Stepwise editing of an antibody Fv against a bacterial toxin

The target was a bacterial toxin with the sequence: MYRLSVEASTDLDSILDYSFINFGANVMIKYYKSLEKCFDILDDNPDLGIEVEHIRPDYLCLQHRSHLIFYKKIKVGILIVRLLHANMDVSRHFN

The starting antibody Fv, numbered sequentially along each chain, was: VH: QVQLVQSGAEVKKPGASVKVSCKAFGYTSTSYDIHWVRQAPGQGLEWVGWINIGNGNTNYAQKFQGRVTMTRDTSISTAYMELSRLRSDDTAVYYCARPNDHFDVLDIWGQGTMVTVSS VL: DIQMTQSPSSVSASVGDRVTIACRASESVDDDLNWYQQRPGKAPQLLIYAADLLQSGVPSRFSGSGSGTDFTLTINSLQPEDFATYYCQQNNRYPYTFGGGTKLEIK

Predicted starting complex, target first:
């Protein structure tokens, strides 16, 4: 089972708030379900993402639609560390 | 309003190349994808690929790999699609389109550019 | 590549009719199925995305349904502006692929 960091949980909440405000409840719910499915796929197949050593050692990144999913492998499954919009300056969100 | 405006019609001979432009208006962000879709006369739609304007990353349909090159100029918010070694079956209207946020569905389309390849 | 098969290839109907267009994918595309309308000489316009989400500004007489491999576009109470060609399209995986189109003609 995948887990979300505190930062990734906050990121997810922000994504869903934005989705609701701009597109309404139906779009938000459908997009949320697509993200959850993607997290499950990554938990089952942790090597699907690309290594992003220039950001952090041991981080992997997969793009799901408009969002980048940053994660790392842990003892049991994966930890989702950030969820950033694909248009964001990624370097400003890691330190 | 977001709008995509494409370059004008082109007539080319077999073996030549064509370069079509697509300029985006109404956005301030320079990091977004532009997709290219073509339609032969009286036929359906065919996806060619995409380019990200911000970073220049591309994805081409395998059918076009080796013949298509997508580039961009971020200073004027413009994407380009170049198709080389043209054949008569490349005659088509070439559309650029933008994916929407969240679902990557093509919700904004350019007006199309007719490319005619004839001897 | 995922092949998209539309049926019928054309249909004749009258203003006020209900029309149903089918789209079948050669492999599951989950809900990643979109519908476009194309009027003669114009670019395609998005109607429905993610199988059943109505694009902003599209009349409620348009609806979509289905999941996996089998999808349907329904147009209730046809209007004169609805006579066009309709395409389904999957964006589950690259290359994105379109159905062959369904031409809706006035009877």
């Amino acid at each position: 089972m995948y887990r979300l960091s505190v930062e990734a949980s906050t990121d997810l909440d922000s994504i869903l708030d934005y989705s609701f405000i701009n597109f309404g409840a139906n779009v938000m719910i459908k997009y949320y379900k697509s993200l959850e499915k993607c997290f499950d796929i990554l938990d089952d197949n942790p090597d699907l993402g690309i290594e992003v050593e220039h950001i952090r050692p041991d981080y992997l990144c997969l793009q799901h639609r408009s969002h980048l999913i940053f994660y790392k492998k842990i003892k049991v499954g994966i930890l989702i560390v950030r969820l950033l919009h694909a248009n964001m300056d990624v370097s400003r969100h890691f330190n | 309003q977001v709008q995509l405006v494409q370059s004008g019609a082109e007539v080319k001979k077999p073996g030549a190349s064509v370069k079509v432009s697509c300029k985006a208006f109404g956005y301030t962000s320079t990091s977004y994808d532009i997709h290219w879709v073509r339609q032969a006369p009286g036929q359906g739609l065919e996806w060619v690929g995409w380019i990200n304007i911000g970073n220049g990353n591309t994805n081409y349909a395998q059918k076009f790999q080796g013949r298509v090159t997508m580039t961009r100029d971020t200073s004027i918010s413009t994407a380009y699609m170049e198709l080389s070694r043209l054949r008569s079956d490349d005659t088509a209207v070439y559309y650029c389109a933008r994916p929407n946020d969240h679902f990557d569905v093509l919700d904004i389309w350019g007006q199309g550019t007719m490319v005619t390849v004839s001897s | 590549d995922i092949q998209m098969t539309q049926s019928p290839s054309s249909v004749s109907a009258s203003v006020g009719d209900r029309v149903t267009i089918a789209c079948r994918a050669s492999e599951s595309v989950d809900d990643d199925l979109n519908w476009y309308q194309q009027r003669p000489g114009k670019a395609p316009q998005l109607l429905i995305y993610a199988a059943d989400l109505l694009q902003s500004g599209v009349p409620s007489r348009f609806s979509g349904s289905g999941s996996g491999t089998d999808f349907t576009l329904t147009i209730n109470s046809l209007q004169p502006e609805d006579f066009a060609t309709y395409y389904c399209q999957q964006n589950n995986r690259y290359p994105y692929t379109f159905g062959g189109g369904t031409k809706l003609e006035i009877k």

All structures and binding effects described here were predicted by computation, and none was measured.

The first mutant carried heavy-chain F103L in CDR-H3, where Phe103 rested against target Val27, Lys30 and Tyr31. Its predicted association with the target was disfavored relative to the starting design, which remained the running best. Leu103 reached only Val27, and light-chain Asp52 lost its salt bridge to target Lys30. The smaller side chain apparently covered this helical patch less well in this setting, and new hydrogen bonds to target Gln63 and Asn87 did not compensate.

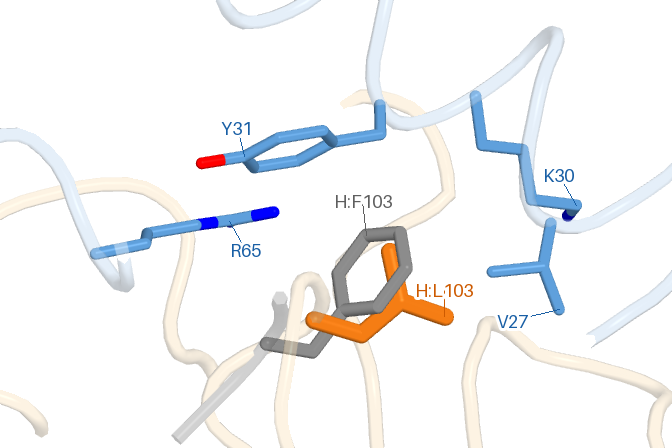
Heavy-chain F103L with target Val27, Lys30, Tyr31 and Arg65, showing the old side chain in gray, the new one in orange and target residues in blue. In every panel, a dashed line is a polar contact in that particular model; only those that persist from model to model count as bonds in the text.

The next mutant paired heavy-chain F103L with heavy-chain D33N, at a CDR-H1 aspartate that had no stable target contact. Engagement likely faded in the model, and the pair was dropped. Asn33 hydrogen-bonded to target Gln63 and the Arg65 backbone, while Leu103 retained the packing partners of the phenylalanine. However, hydrogen bonds to target Ser19 and Asn87 disappeared along with the light-chain Asp52 salt bridge, losses that may have outweighed the gains.

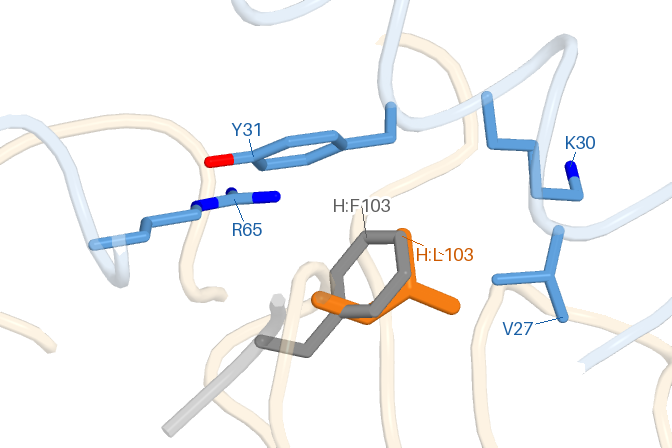
Heavy-chain F103L beside target Val27, Lys30, Tyr31 and Arg65.

Heavy-chain S31R replaced a CDR-H1 serine that lay against target Asn87 and bonded to it through the backbone. Predicted affinity decreased with the running best as reference. Arg31 kept the hydrogen bond but lost the packing, suggesting that a short side chain fitted more closely against this target loop.

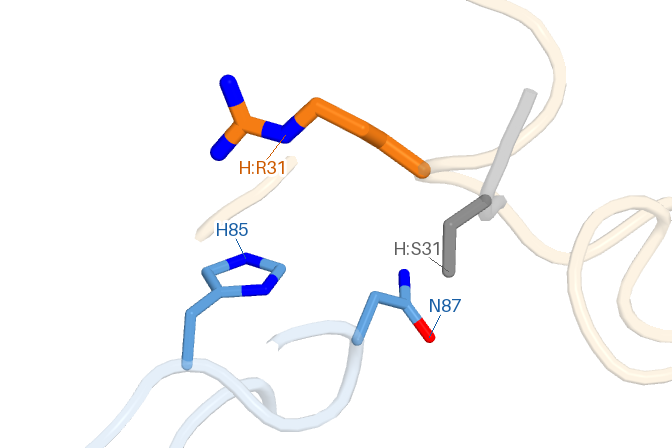
Heavy-chain S31R with target His85 and Asn87, the old binder superimposed on the new pose.

Light-chain L53Y altered a CDR-L2 leucine in contact with target Val27 and Lys30. According to the prediction, this mutant bound far worse than the running best. It could not be placed reliably on the target, so its contacts were unknown. One possibility was that the rigid aromatic ring needed more room than the helix surface allowed.

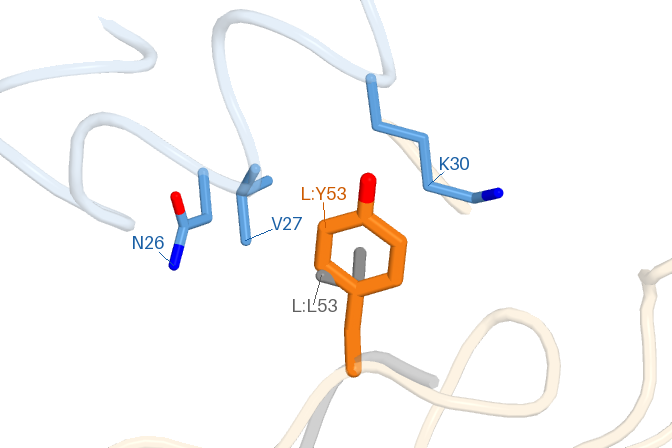
Light-chain L53Y with target Asn26, Val27 and Lys30.

Heavy-chain D101F removed a CDR-H3 aspartate that touched target Phe23 and His85 and hydrogen-bonded to Ser66 and His85. The edit hurt predicted binding. Phe101 lay against target Tyr18 and His85 and could bond to Ser66 and His85 only through its backbone, while light-chain Asp30 lost its salt bridge to target Lys37. Aromatic packing seemed a poor substitute for the hydrogen bonds of a carboxylate.

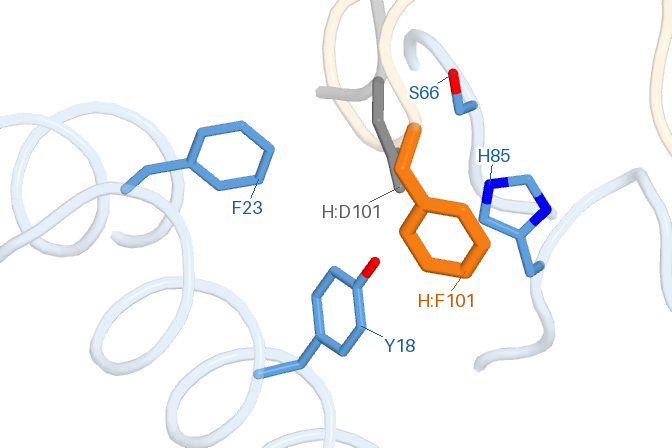
Heavy-chain D101F with target Tyr18, Phe23, Ser66 and His85.

Light-chain N91Y changed a CDR-L3 asparagine whose backbone hydrogen-bonded to target Arg65. Computed association was strongly disfavored relative to the running best, still the starting design. No dependable binding geometry emerged. Although a backbone bond does not require asparagine, the bulky tyrosine may have disturbed the loop that presented it.

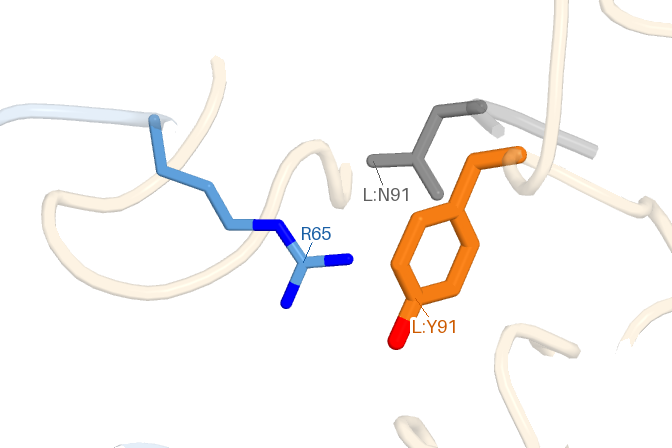
Light-chain N91Y with target Arg65.

Heavy-chain D33N was next combined with heavy-chain P99G in CDR-H3, and neither original residue made a persistent target contact. Modelled engagement likely intensified, and this mutant became the running best. Heavy-chain Asn33 and Asn55 gained hydrogen bonds to target Gln63, and heavy-chain Trp50 settled against the same residue. Gly99 made no lasting contact, but removing the proline ring may have let the loop adjust. This comparison alone did not separate the two edits.

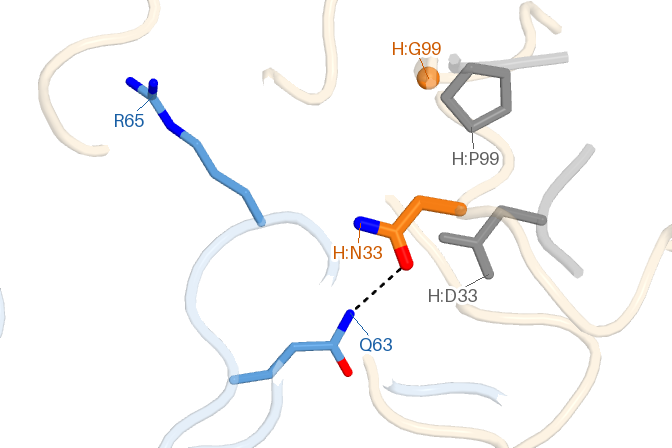
Heavy-chain D33N and P99G with target Gln63 and Arg65.

Light-chain Y49F removed the hydroxyl from a framework tyrosine that grazed target Val27. Predicted affinity was roughly maintained, and the running best was kept. Phe49 had no regular contact with the target, so the hydroxyl appeared to contribute little.

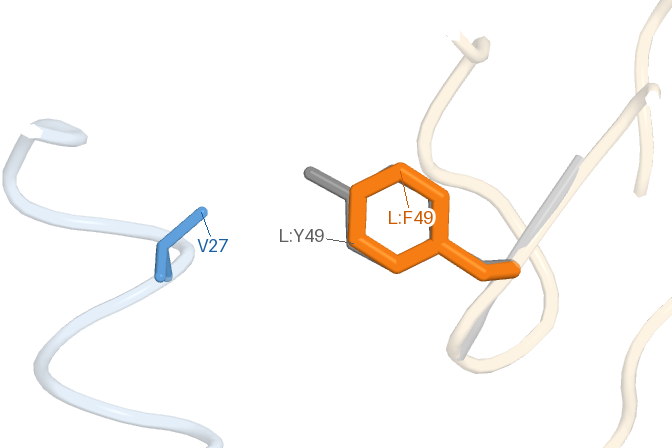
Light-chain Y49F with target Val27.

Heavy-chain N55V and D101T were introduced together. Asn55, in CDR-H2, hydrogen-bonded to target Gln63 and the Ala86 backbone, while Asp101 touched target Phe23 and bonded to Ser66 and His85. The mutant was predicted to bind far worse than the running best. Its placement was too uncertain to assign contacts. Both edits removed groups used in hydrogen bonding, a plausible cause, but their shares of the loss were unresolved.

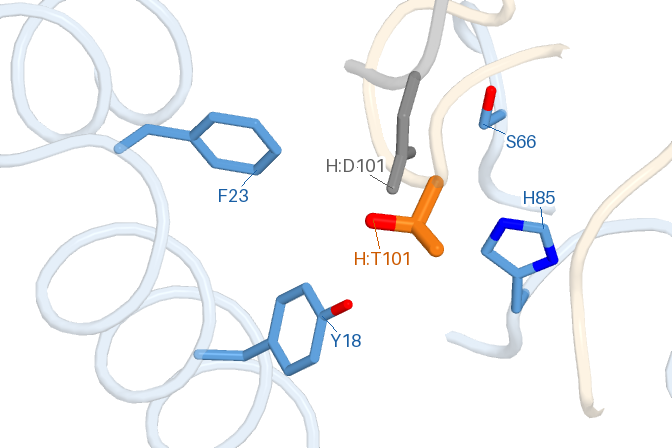
Heavy-chain D101T with target Tyr18, Phe23, Ser66 and His85.

Heavy-chain F103L was then made in the background containing heavy-chain Asn33 and Gly99, where Phe103 still contacted target Val27, Lys30 and Tyr31. The edit helped predicted binding and joined the running best. Leu103 lay against Val27 and Tyr31, and Asn33 gained a hydrogen bond to the target Arg65 backbone. This mutant differed from the unfavorable D33N and F103L pair only by P99G, which isolated a benefit of glycine in this context. A more flexible loop may have allowed leucine to fit without costing bonds elsewhere.

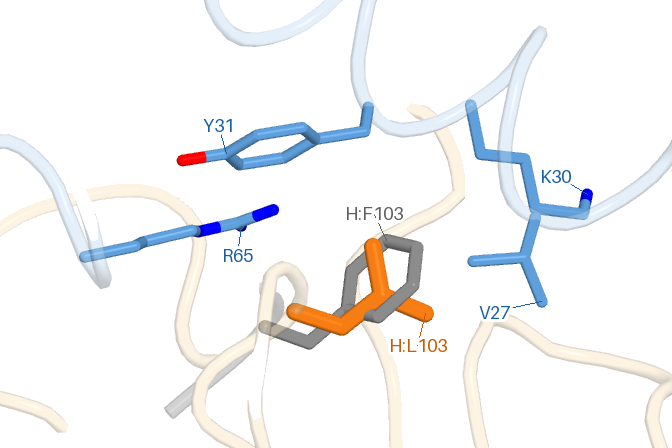
Heavy-chain F103L alongside target Val27, Lys30, Tyr31 and Arg65.

Heavy-chain D101S shortened the aspartate that met target Phe23 and hydrogen-bonded to Ser66 and His85. Modelled association was disfavored relative to the running best. Ser101 made only a backbone-to-backbone bond with Ser66, and heavy-chain Ser31 and Asn33 lost hydrogen bonds to the target. Since both phenylalanine and serine fell short, the site seemed to need the particular reach and charge of aspartate.

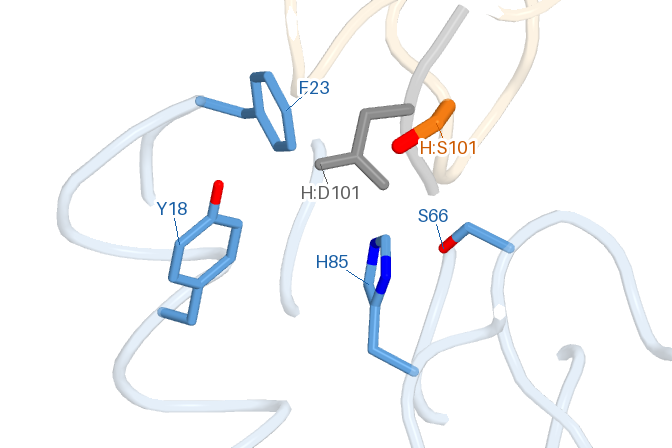
Heavy-chain D101S with target Tyr18, Phe23, Ser66 and His85.

Heavy-chain T30V in CDR-H1 was paired with light-chain Y96L in CDR-L3. Thr30 had marginal contact with target Asn87, as did Tyr96 with target Arg65. Engagement likely weakened in the prediction, and neither edit was kept. Neither new residue held a target contact, and the binder shifted. Heavy-chain Asn100 now met target Phe23, but heavy-chain Ser31 and Asn33 lost hydrogen bonds. The shift may have explained the decline, though it could not be traced to either edit.

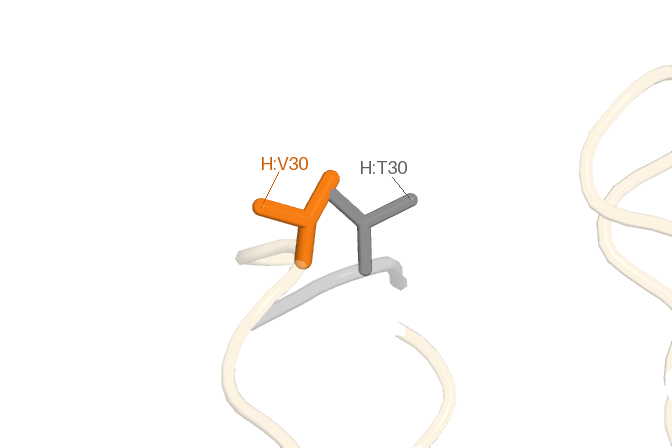
Heavy-chain T30V with the old binder superimposed on the new pose and no target residue near enough to draw.

Heavy-chain N33H replaced the asparagine that bonded to target Gln63 and the Arg65 backbone. Computed affinity decreased against the running best. His33 only brushed target Ser66, and heavy-chain Trp50 and Asn55 also lost their hold on Gln63. New contacts arose with target Tyr18, Phe23 and Asn87, but the larger ring appeared to disrupt a more valuable arrangement around Gln63.

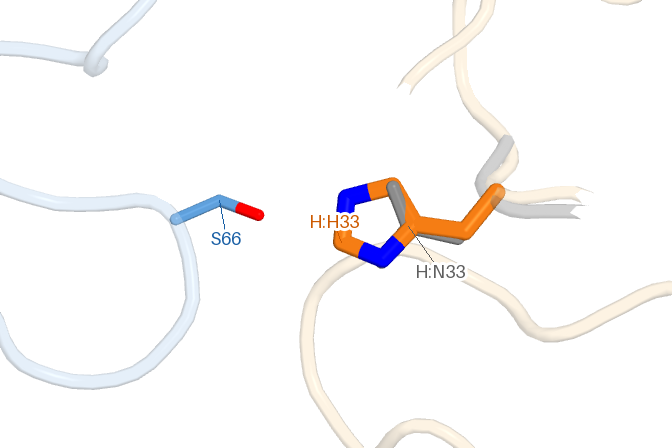
Heavy-chain N33H with target Ser66, the old binder overlaid on the new pose.

Heavy-chain N55V, now alone, removed the amide that hydrogen-bonded to target Gln63 and the Ala86 backbone. According to the model, the mutant bound far worse than the running best. Val55 made only glancing contact with target Leu68 and Ala86, and heavy-chain Asn33 lost its bond to the target Arg65 backbone. A valine side chain cannot form hydrogen bonds, and it apparently offered little packing in return. This edit could therefore have sufficed for the large loss seen when it accompanied D101T.

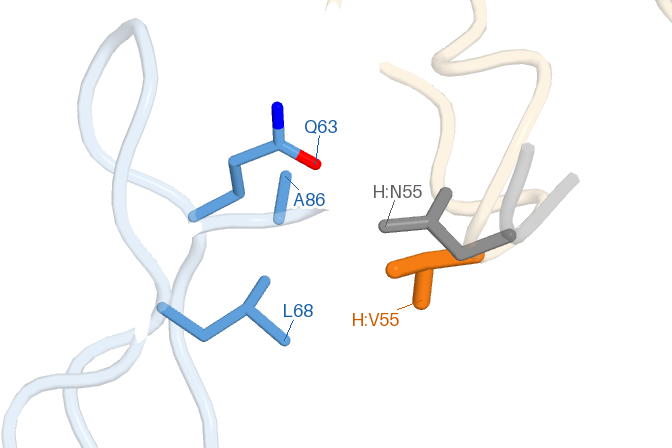
Heavy-chain N55V with target Gln63, Leu68 and Ala86.

Heavy-chain N100Q added a methylene group to a CDR-H3 residue that lightly touched target Ser66. The edit was predicted to help binding and was carried into the running best. Gln100 still only skimmed Ser66. Heavy-chain Leu103 gained packing against target Lys30, while heavy-chain Asn55 lost its bond to the target Ala86 backbone. These opposing changes did not clearly explain the improvement.

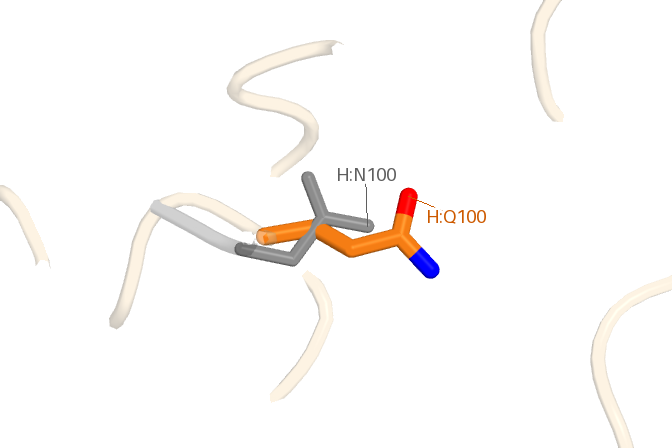
Heavy-chain N100Q, with no target residue close enough to show.

Heavy-chain T30S was combined with light-chain Y49W, at positions in faint contact with target Asn87 and Val27, respectively. Predicted association was strongly disfavored relative to the running best. Trp49 pressed against Val27, Ser30 had no stable contact, and heavy-chain Ser31 lost its hydrogen bond to Asn87. Crowding by the indole or a loosened CDR-H1 could have been responsible, and the pairing did not distinguish them.

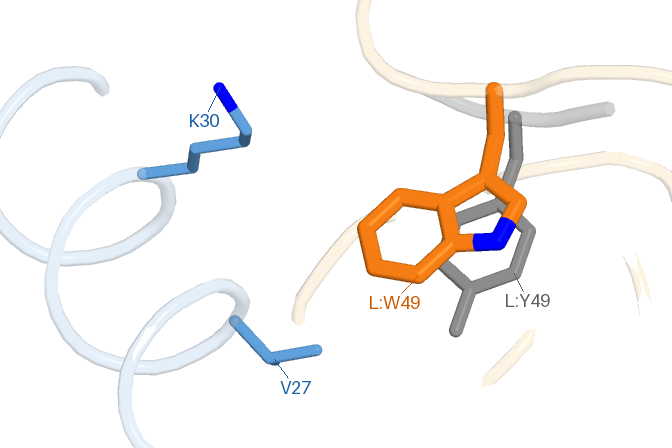
Light-chain Y49W with target Val27 and Lys30.

Heavy-chain G99A added a methyl group to the CDR-H3 glycine, which had no sustained contact with the target. Modelled engagement likely faded sharply, and glycine was retained. Ala99 made no such contact either, and the interface contacts gave no explanation. With both proline and alanine inferior here, the loop probably required a backbone conformation or a tight space that suited glycine.

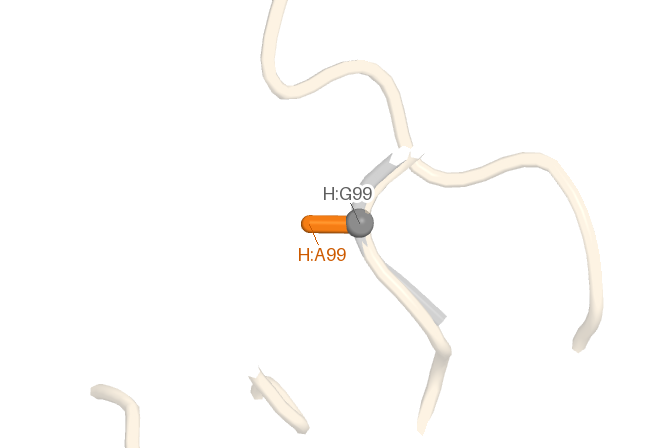
Heavy-chain G99A, with no target residue within drawing range.

Light-chain N92S and Y96W were made together in CDR-L3. Asn92 hydrogen-bonded to target Lys37, whereas Tyr96 had no consistent target contact in the running best. Predicted affinity increased, and both edits were adopted. Ser92 preserved the Lys37 bond, and Trp96 formed no lasting target contact. Elsewhere, light-chain Asp52 gained a salt bridge to target Lys30, and the heavy-chain Leu103 backbone bonded to target Arg65. The benefit may have come from repositioning neighboring loops, and neither edit could be credited alone.

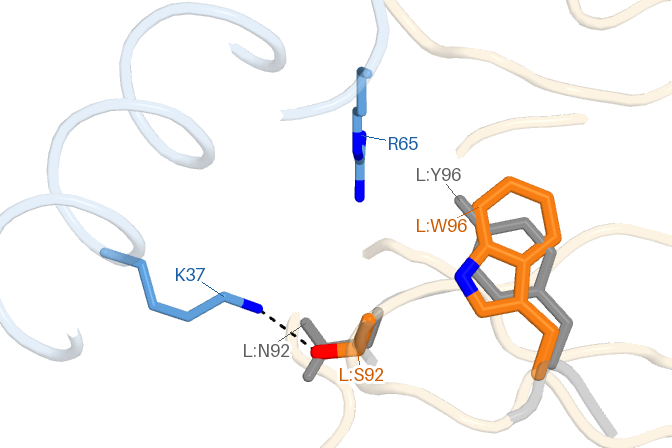
Light-chain N92S and Y96W with target Lys37 and Arg65.

That mutant was the best design overall, carrying heavy-chain D33N, P99G, N100Q and F103L with light-chain N92S and Y96W. It was predicted to bind far better than the starting design, and its interface was modelled with confidence. Its sequence was: VH: QVQLVQSGAEVKKPGASVKVSCKAFGYTSTSYNIHWVRQAPGQGLEWVGWINIGNGNTNYAQKFQGRVTMTRDTSISTAYMELSRLRSDDTAVYYCARGQDHLDVLDIWGQGTMVTVSS VL: DIQMTQSPSSVSASVGDRVTIACRASESVDDDLNWYQQRPGKAPQLLIYAADLLQSGVPSRFSGSGSGTDFTLTINSLQPEDFATYYCQQNSRYPWTFGGGTKLEIK

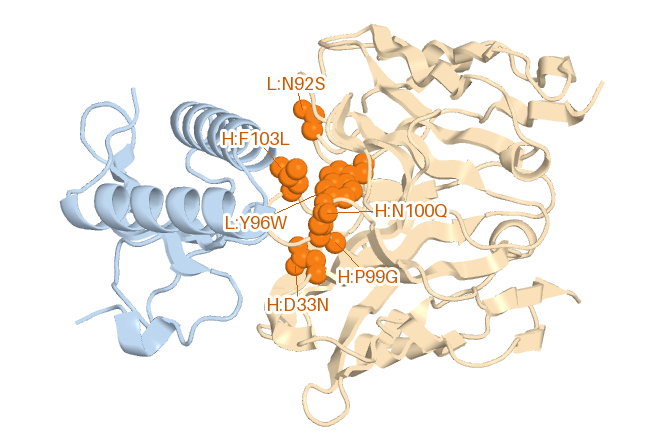
The whole final complex, with the target in pale blue, the binder in pale orange and side chains that differ from the start as orange spheres.

Overall, the predictions favored compact polar side chains facing target Gln63, Ser66 and His85 through Asn87. These were heavy-chain Asn33 and Asn55 at Gln63, supported by Trp50 and Asn57, together with heavy-chain Asp101 at Ser66 and His85 and heavy-chain Ser31 at Asn87. Heavy-chain His102, never varied, spanned target Ser19, Phe23, Tyr31 and His67. The target helix around Val27 and Lys30 was best matched by leucines at light-chain 53 and heavy-chain 103, the latter favored only once heavy-chain 99 was glycine. Light-chain Asp30, Asp31, Asp32 and Asp52, also unvaried, supplied negative charge opposite target Lys30, Lys37 and Arg65.

The predictions also favored residues with little direct contact, namely heavy-chain Gly99 and Gln100 and, when paired with Ser92, light-chain Trp96. They argued against tyrosine at light-chain 53 or 91, arginine at heavy-chain 31, histidine at heavy-chain 33, and both pairings that altered heavy-chain Thr30, one with light-chain Trp49 and one with light-chain Leu96. They likewise favored keeping heavy-chain 99 free of a side chain and not trading the hydrogen bonds of heavy-chain Asn55 or Asp101 for hydrophobic contact.